Substitutions in an antibody against a bacterial SH3 domain-containing protein

The target is an SH3 domain-containing protein from Ktedonobacterales, or possibly one domain of it. Its modelled binding site spans strands and neighbouring loops that mix aromatic, polar and charged residues.

Target sequence: MNRPQADPRRTCHVTKDYQASSPDPISVEAYESFAVSEKRSAWEDNPAWIWVWCTDQRGKSGWMPKNIIHMDADTKVGMTSSAYNAIELTVTVGQKLTIEHEESGWYWCYDQLGNHGWVPISHVLILS

The binder is an antibody Fv with a heavy chain (HC) and a light chain (LC), each numbered sequentially.

Starting sequences: VH: QVQLQQSGPRLVRPSQTLSLTCAISGDSVKKTIAIQSWIRQSPSRGLEWLGRTLYIDKWNNKYAVSVESRITVNPDTSRNQFTLQLNSVTPEDTALYYCARIDHDPDKEGVFDYWGQGTLVTVSS VL: QSALTQPASVSGSPGQSITISCTGTSSDVGRGYYVHWYQQHPDKAPKVLLYEDSKRASGVSSRFSGSKSGNTASLTISGLQAEDQADYHCQSYGSPDDYVFGGGTKLTVL

The two are predicted to dock like this:
């Protein structure tokens, strides 16, 4: 009688404002090729939360979690096994969000209008 | 240090093809996060982006809607350069033409940091 | 597609402050894309002045500042000096074209 592996989607409320940095960043479909740069960032200085600066075929760039990138070491061409969009949500204190999944210190969320995007875990509090 | 050096004719007759070359030194035309573009400047339209080439696992070109039926941007890795071809020119294509490059960087996103010296092209009979 | 709208010219006396506007639409500046500013002296290529709305390029004086709200970005030059006399261009990302420039503003220092 342990916890269900397929828990319902969790909800949270925003505890600190966040302004999205780019309205149309890197967006790739599963197995779509993208360029992987040398630039890395550890979110909140956490060495487990490594993000890589990448560029898609449209020439749009953004941060992608290192954990999801499959890269050819010779060509620096990357792919993901699922679609990825780097879009962030602009959120304000008190706003309610639904969490779909978590990656490298961020939640992929949607708001009550159906907009999706990344929000820092540190800017929200789980309600349920 | 990245530098862009342009070459090409200054006079082109109407209906002919305008061809310009931009040679890159200090880095590769094939750099995976770099965008090489052509931009022109005229008194009536100011700066006008024309098109770019981008390499990831193949060359990907995109062109401004206003010229897309007449323009080609061709990279040449062996000479470390890229070219502009603009077909069927008219006097309205008279302008100062620049090549320019973006090096995508999280600290400086989407900025044309490198510019060629410019080539004034006159289209007249 | 459509150029960003800038005033054709602006003038000021040494020591004054001036502001150059750059107005786009909901498909470019108003969508939240970064706005960059270029300074262009006569017979020279444009050179990056400000990027990402308000960041100064290396070596650019703190007299230059930028801001953005809604569909409009602004370049402010305080303490005008003779060498500020130049053309100023704004640029953003847009649709359907990737990059869109303003029409340019000629600054005259009186």
């Amino acid at each position: 009688m342990n916890r269900p592996q397929a828990d319902p989607r969790r909800t949270c409320h925003v505890t600190k404002d966040y302004q999205a940095s780019s309205p149309d960043p890197i967006s790739v479909e599963a197995y779509e090729s993208f360029a992987v740069s040398e630039k890395r960032s550890a979110w909140e200085d956490n060495p487990a939360w490594i993000w890589v600066w990448c560029t898609d075929q449209r020439g749009k760039s953004g941060w992608m979690p290192k954990n999801i990138i499959h890269m050819d070491a010779d060509t620096k061409v990357g792919m993901t096994s699922s679609a990825y969009n780097a879009i962030e949500l602009t959120v304000t204190v008190g706003q309610k969000l639904t969490i779909e999944h978590e990656e490298s210190g961020w939640y992929w969320c949607y708001d009550q209008l159906g907009n999706h995007g990344w929000v820092p875990i540190s800017h929200v509090l789980i309600l349920s | 240090q990245v530098q862009l050096q342009q070459s090409g004719p200054r006079l082109v007759r109407p209906s002919q093809t305008l061809s310009l070359t931009c040679a890159i030194s200090g880095d590769s035309v094939k750099k995976t996060i770099a965008i090489q573009s052509w931009i022109r400047q005229s008194p009536s339209r100011g700066l006008e982006w024309l098109g770019r080439t981008l390499y990831i696992d193949k060359w990907n070109n995109k062109y401004a809607v206003s010229v897309e039926s007449r323009i080609t941007v061709n990279p040449d890795t062996s000479r470390n350069q890229f070219t502009l071809q603009l077909n069927s020119v008219t006097p309205e294509d008279t302008a100062l033409y620049y090549c320019a490059r973006i090096d995508h960087d999280p600290d400086k996103e989407g900025v044309f940091d490198y510019w060629g010296q410019g080539t004034l092209v006159t289209v007249s009979s | 597609q459509s150029a960003l709208t800038q005033p054709a010219s602006v003038s000021g006396s040494p020591g004054q402050s001036i502001t150059i506007s750059c107005t786009g639409t909901s498909s470019d500046v108003g969508r939240g894309y970064y706005v960059h500013w270029y300074q262009q002296h006569p017979d020279k290529a444009p050179k990056v002045l400000l990027y990402e709305d308000s960041k100064r390029a290396s070596g650019v004086s703190s007299r230059f500042s930028g801001s953005k709200s809604g569909n409009t970005a602004s370049l402010t030059i305080s303490g005008l000096q003779a060498e500020d006399q130049a053309d100023y261009h704004c640029q953003s990302y847009g649709s359907p074209d990737d990059y869109v420039f303003g029409g340019g503003t000629k600054l005259t220092v009186l």

Every structure and outcome here is computed, so treat them as plausible estimates that no experiment has checked. Each candidate is built on the best design so far, the incumbent, and compared with it.

The first candidate is HC T32P/H104T/D107I. HC T32 grazes target A35 and T75, HC H104 hydrogen-bonds to target S61 and the G59 backbone, and HC D107 has no steady partner. The candidate ranks far lower. It cannot be placed reliably on the target, so contacts offer no explanation.

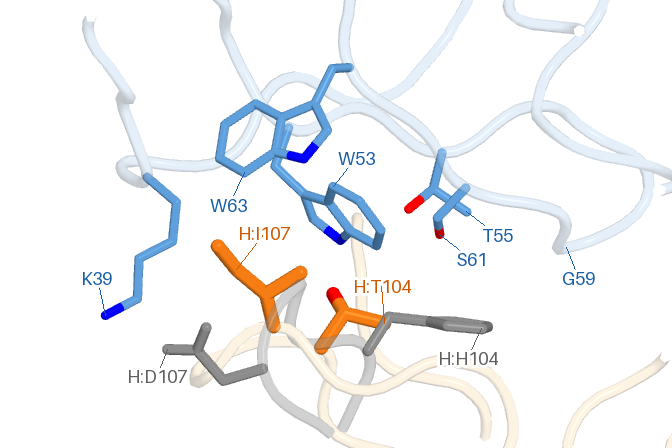
HC H104T/D107I near target K39, W53, S61 and W63, with old side chains gray, new ones orange and target residues blue. Only one of the repeated predictions is pictured each time, with dashes for its possible hydrogen bonds; the text follows the consensus of the predictions, so the two can differ.

Next, HC D107I is paired with LC R31Y, which replaces an arginine resting against target P23. The calculation strongly disfavors the pair. No dependable binding geometry emerges, and the two effects cannot be separated here.

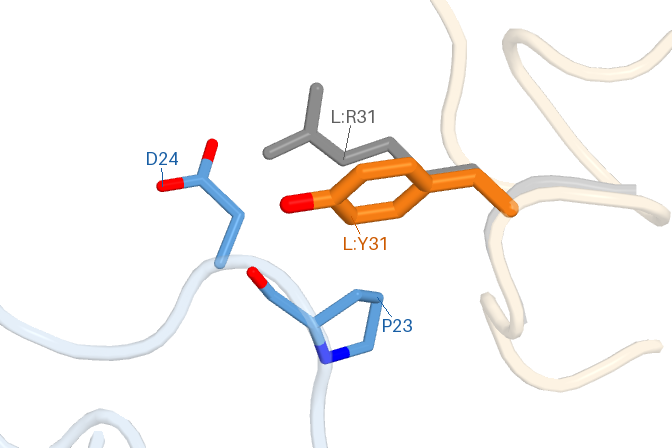
LC R31Y beside target P23 and D24, overlaid on the incumbent's pose.

HC R52E/H104L changes an arginine that hydrogen-bonds to the target R58 backbone and the histidine bonded to target G59 and S61. This is expected to reduce affinity greatly. The placement is uncertain, but neither new side chain normally donates a hydrogen bond, which may matter.

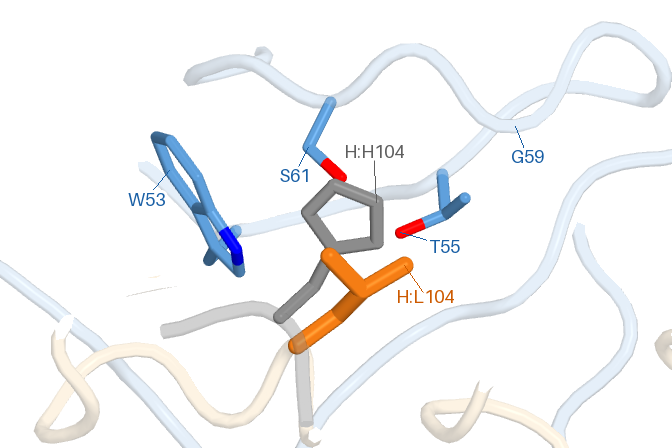
HC H104L near target W53, T55, G59 and S61, overlaid on the incumbent's pose.

HC P106G with LC Y33S replaces a proline lying against target K39, W53 and W63, and a tyrosine that touches target P23 and hydrogen-bonds to D24. The result is inferior by the score and has no reliable pose. Both substitutions shrink side chains, plausibly giving up useful packing.

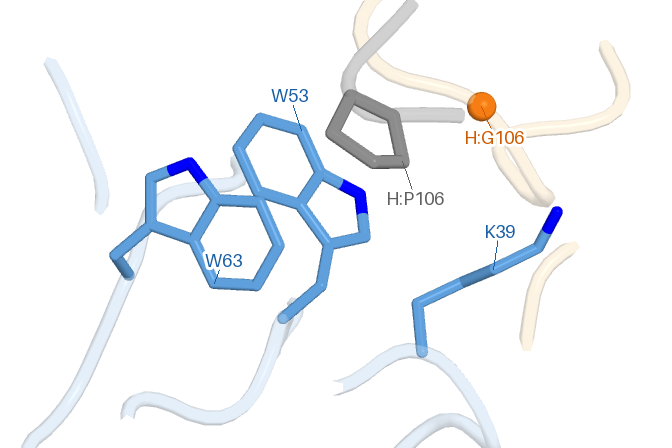
HC P106G near target K39, W53 and W63, overlaid on the incumbent's pose.

HC D107I now appears alone, changing an aspartate in the third HC binding loop that makes no lasting target contact. It ranks far lower, again without a trustworthy placement. This substitution could therefore account for the earlier losses that included it. Contacts do not say why, though an effect on loop shape is possible.

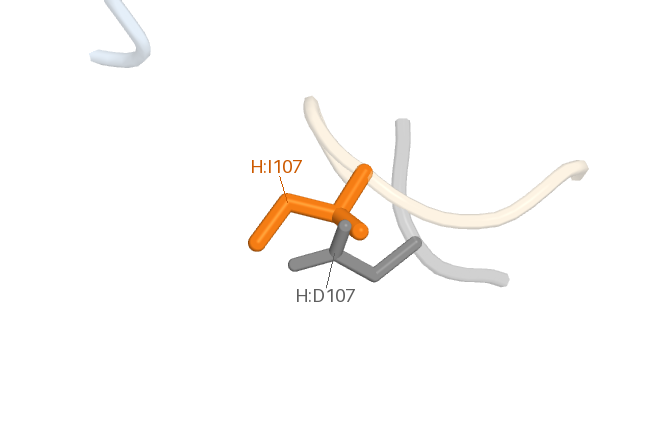
HC D107I overlaid on the incumbent's pose, with no target residue close enough to draw.

HC I33T with LC V29I alters the first binding loop of each chain. HC I33 leans on target S37, while LC V29 has no steady contact. The modelled interaction gets stronger, and both substitutions enter the incumbent. HC T33 only brushes target S37 and T55, but HC I35 now meets target G59. The smaller residue may let the loop settle differently, although neither substitution can be credited alone.

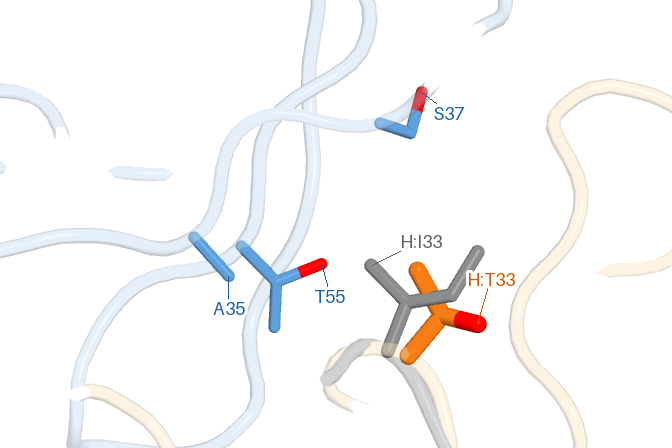
HC I33T beside target A35, S37 and T55.

LC Y34W replaces a tyrosine that hydrogen-bonds to the target S21 backbone. The ranking is essentially unchanged, so tyrosine stays. The tryptophan lies against target P23 instead, apparently trading a polar bond for packing of similar worth.

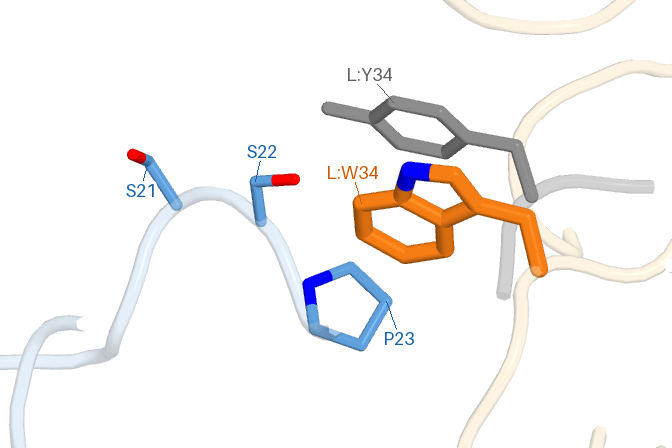
LC Y34W beside target S21, S22 and P23.

HC H104T changes the histidine, which in this incumbent bonds to the target G59 backbone. The substitution is expected to enhance affinity and is carried forward. HC T104 hydrogen-bonds to target S61 and, through its backbone, to target W53. Elsewhere, HC D107 gains a salt bridge to target K39 and HC I56 reaches target T55, while LC Y33 loses its bond to target D24. A compact threonine probably lets the loop's backbone approach the target strand.

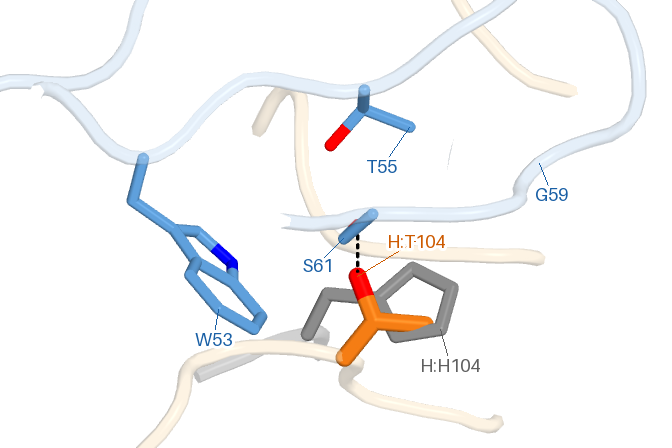
HC H104T among target W53, T55, G59 and S61.

HC D105E/P106D/D107I rewrites the adjoining stretch. Both aspartates form salt bridges with target K39, and the proline sits against target K39, W53 and W63. Favored by the calculation, this candidate becomes the incumbent. HC I107 takes over the proline's contacts, leaving HC D106 without a steady partner. HC E105 lies along target S37 and K39, bonds to the target E38 backbone, and uses its own backbone to bond to target K39. The second HC loop gains packing against target S33, Q57 and V77, while a few contacts go, including the bond from HC T104 to target S61.

Isoleucine suits a patch made of tryptophan rings and a lysine's hydrocarbon stem. Since HC D107I alone is strongly disfavored in the starting design, its fit here probably depends on the changed residues around it.

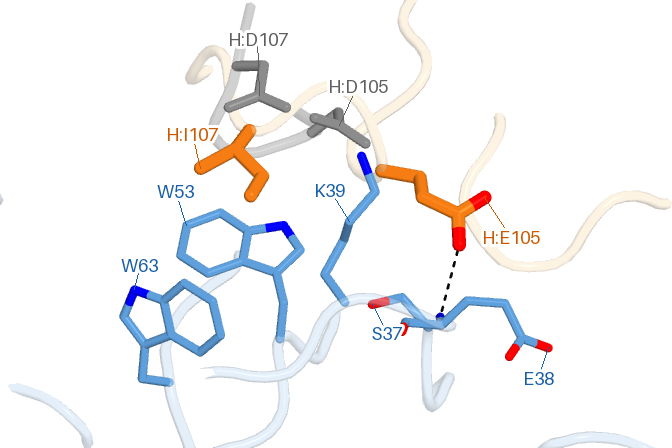
HC D105E/D107I against target S37, E38, K39, W53 and W63.

HC R52S/I107N with LC R31K replaces that isoleucine and two arginines. HC R52 now only skims target Q57 and R58, and LC R31 skims target P23 and D24. The modelled interaction gets much weaker. HC N107 retains only target W53 from the patch, HC S52 makes no steady contact, and HC D57 loses its bond to target Q57. Poorer coverage of the tryptophans by a polar side chain is one likely contributor.

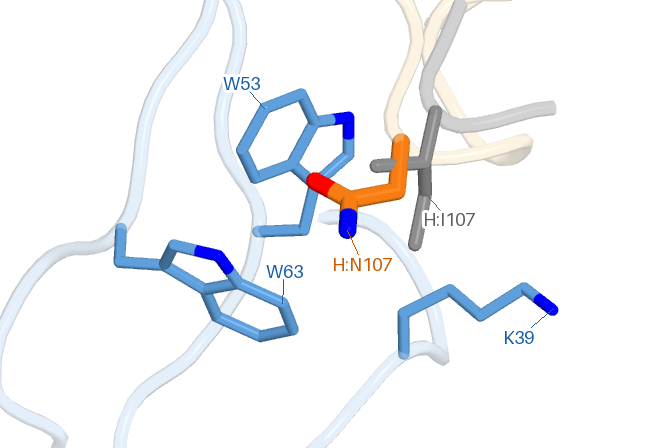
HC I107N beside target K39, W53 and W63.

HC T104F replaces a threonine that now touches and hydrogen-bonds to target T55, while its backbone bonds to target W53. It is far inferior by the score. Phenylalanine keeps the backbone bond and spreads over target T55, G59 and S61, but HC I35 loses target G59 and HC E105 loses target S37. The ring cannot make threonine's hydroxyl bond and seems to displace its neighbours.

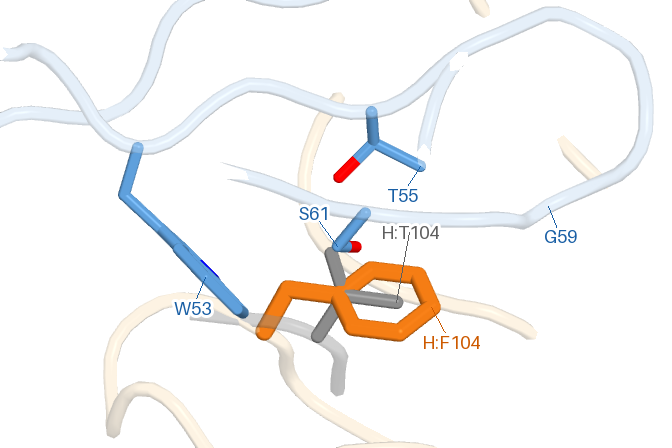
HC T104F among target W53, T55, G59 and S61.

HC I56H/T104S with LC Y33M changes the same threonine, the tyrosine again bonded to target D24, and an isoleucine nestled among target S33, F34, A35, D56, Q57 and V77. The candidate ranks far lower and has no dependable pose. Histidine may fit the isoleucine's niche poorly, but any of the three could be responsible.

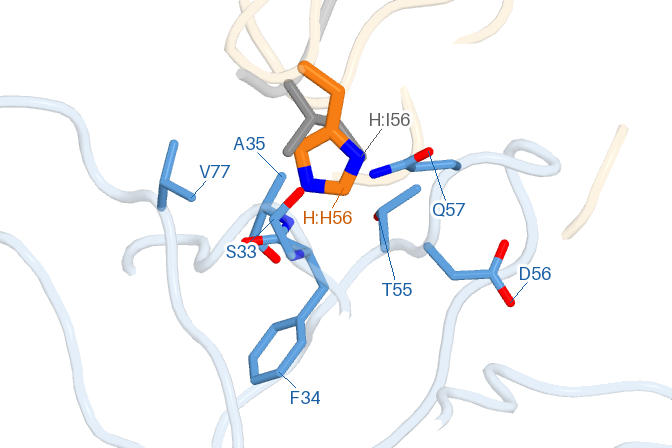
HC I56H near target S33, F34, A35, D56, Q57 and V77.

HC T32V swaps a hydroxyl for a methyl on a residue that lightly touches target A35 and T75. The calculation shows no real preference, and the incumbent stands. Valine settles against target A35 and some packing appears elsewhere, but HC D57 loses its packing on target S33 and its bond to target Q57. These shifts may cancel.

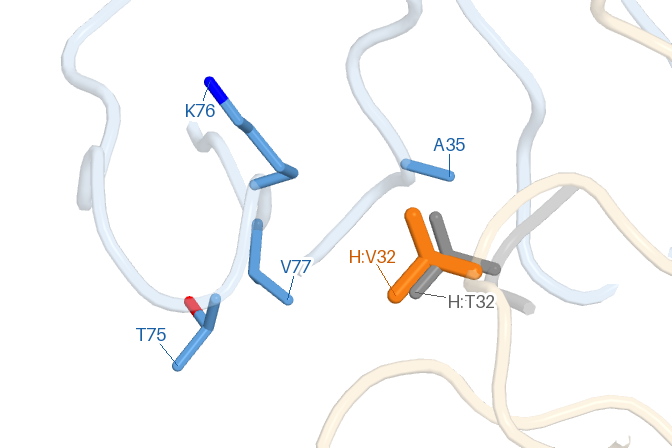
HC T32V near target A35, T75 and V77.

HC N60F/T104K with LC R31V replaces the threonine bonded to target T55 and two peripheral residues, HC N60 near target Q57 and LC R31 near target P23 and D24. The combination is expected to reduce affinity. HC F60 rests on target Q57, which loses its bond to HC D57. HC K104 keeps the backbone bond to target W53 but bonds to the target G59 backbone in place of T55. The new contacts apparently do not repay those lost.

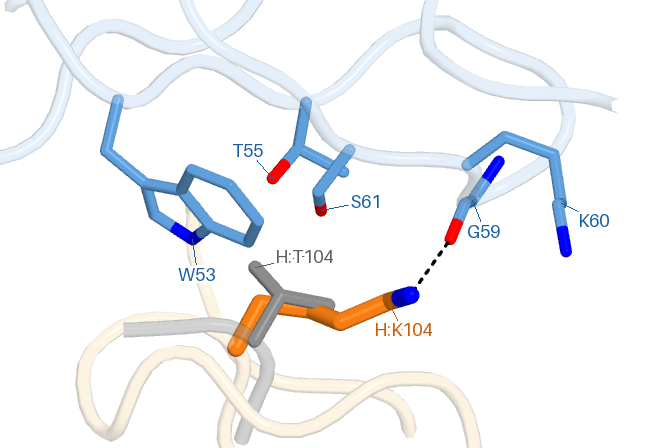
HC T104K near target W53, T55, G59 and K60.

HC E105W/E109N removes two glutamates. The first runs along target S37, E38 and K39, and the second bonds to target S22 and forms a salt bridge with target K60. The calculation strongly disfavors this candidate and finds no convincing placement. Lost negative charge near the lysines, or the tryptophan's bulk, could be the cause.

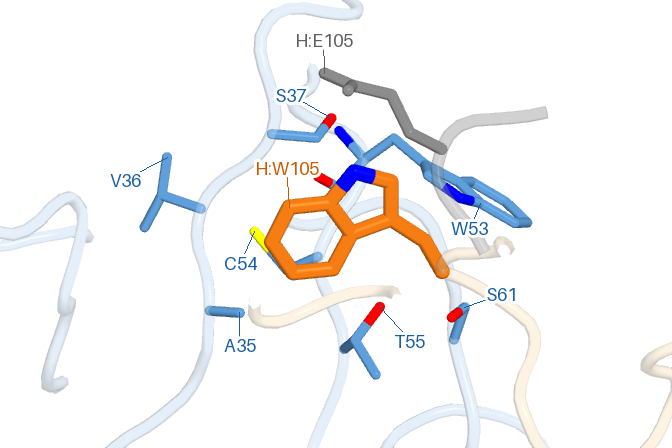
HC E105W near target S37, W53 and T55, overlaid on the incumbent's pose.

HC D57Y/I107A replaces the aspartate bonded to target S33 and Q57 and the isoleucine covering target K39, W53 and W63. It ranks far lower. HC Y57 touches target S33 and V77 without those hydrogen bonds, HC I56 loses target V77, and HC A107 scarcely reaches its patch. Both substitutions plausibly contribute.

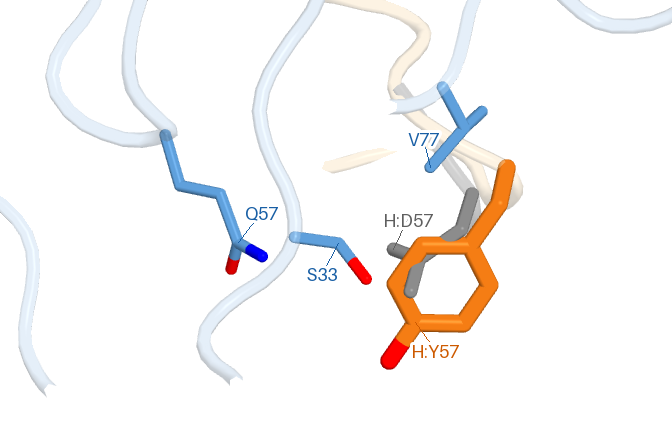
HC D57Y beside target S33, Q57 and V77.

The best design overall carries HC I33T/H104T/D105E/P106D/D107I and LC V29I. It ranks far higher than the start, and its interface is predicted with moderate confidence.

Final sequences: VH: QVQLQQSGPRLVRPSQTLSLTCAISGDSVKKTTAIQSWIRQSPSRGLEWLGRTLYIDKWNNKYAVSVESRITVNPDTSRNQFTLQLNSVTPEDTALYYCARIDTEDIKEGVFDYWGQGTLVTVSS VL: QSALTQPASVSGSPGQSITISCTGTSSDIGRGYYVHWYQQHPDKAPKVLLYEDSKRASGVSSRFSGSKSGNTASLTISGLQAEDQADYHCQSYGSPDDYVFGGGTKLTVL

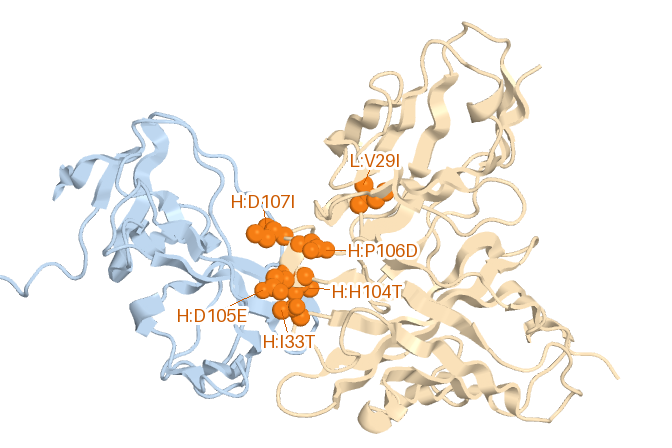
The final complex, with the target pale blue, the binder pale orange and side chains that differ from the start as orange spheres.

For this target, the predictions favor a third HC loop with compact threonine at 104 against target W53 and T55, glutamate at 105 along target S37 to K39, and glutamate at 109 near target K60. They also favor nonpolar cover for target K39, W53 and W63, supplied by HC I107 once the surrounding loop has changed. In the second HC loop, the preferred design keeps aliphatic I56 near target F34 and A35, and hydrogen-bonding HC D57 at target S33 and Q57. LC Y33 and Y34 hold the target loop from S21 to D24, with tryptophan tolerated at LC 34.

The predictions argue against phenylalanine at HC 104 and against isoleucine at HC 107 in the original loop. Less firmly, because those substitutions come in groups, they disfavor small or polar residues over the target's tryptophans and the removal of acidic side chains at HC 57, 105 and 109.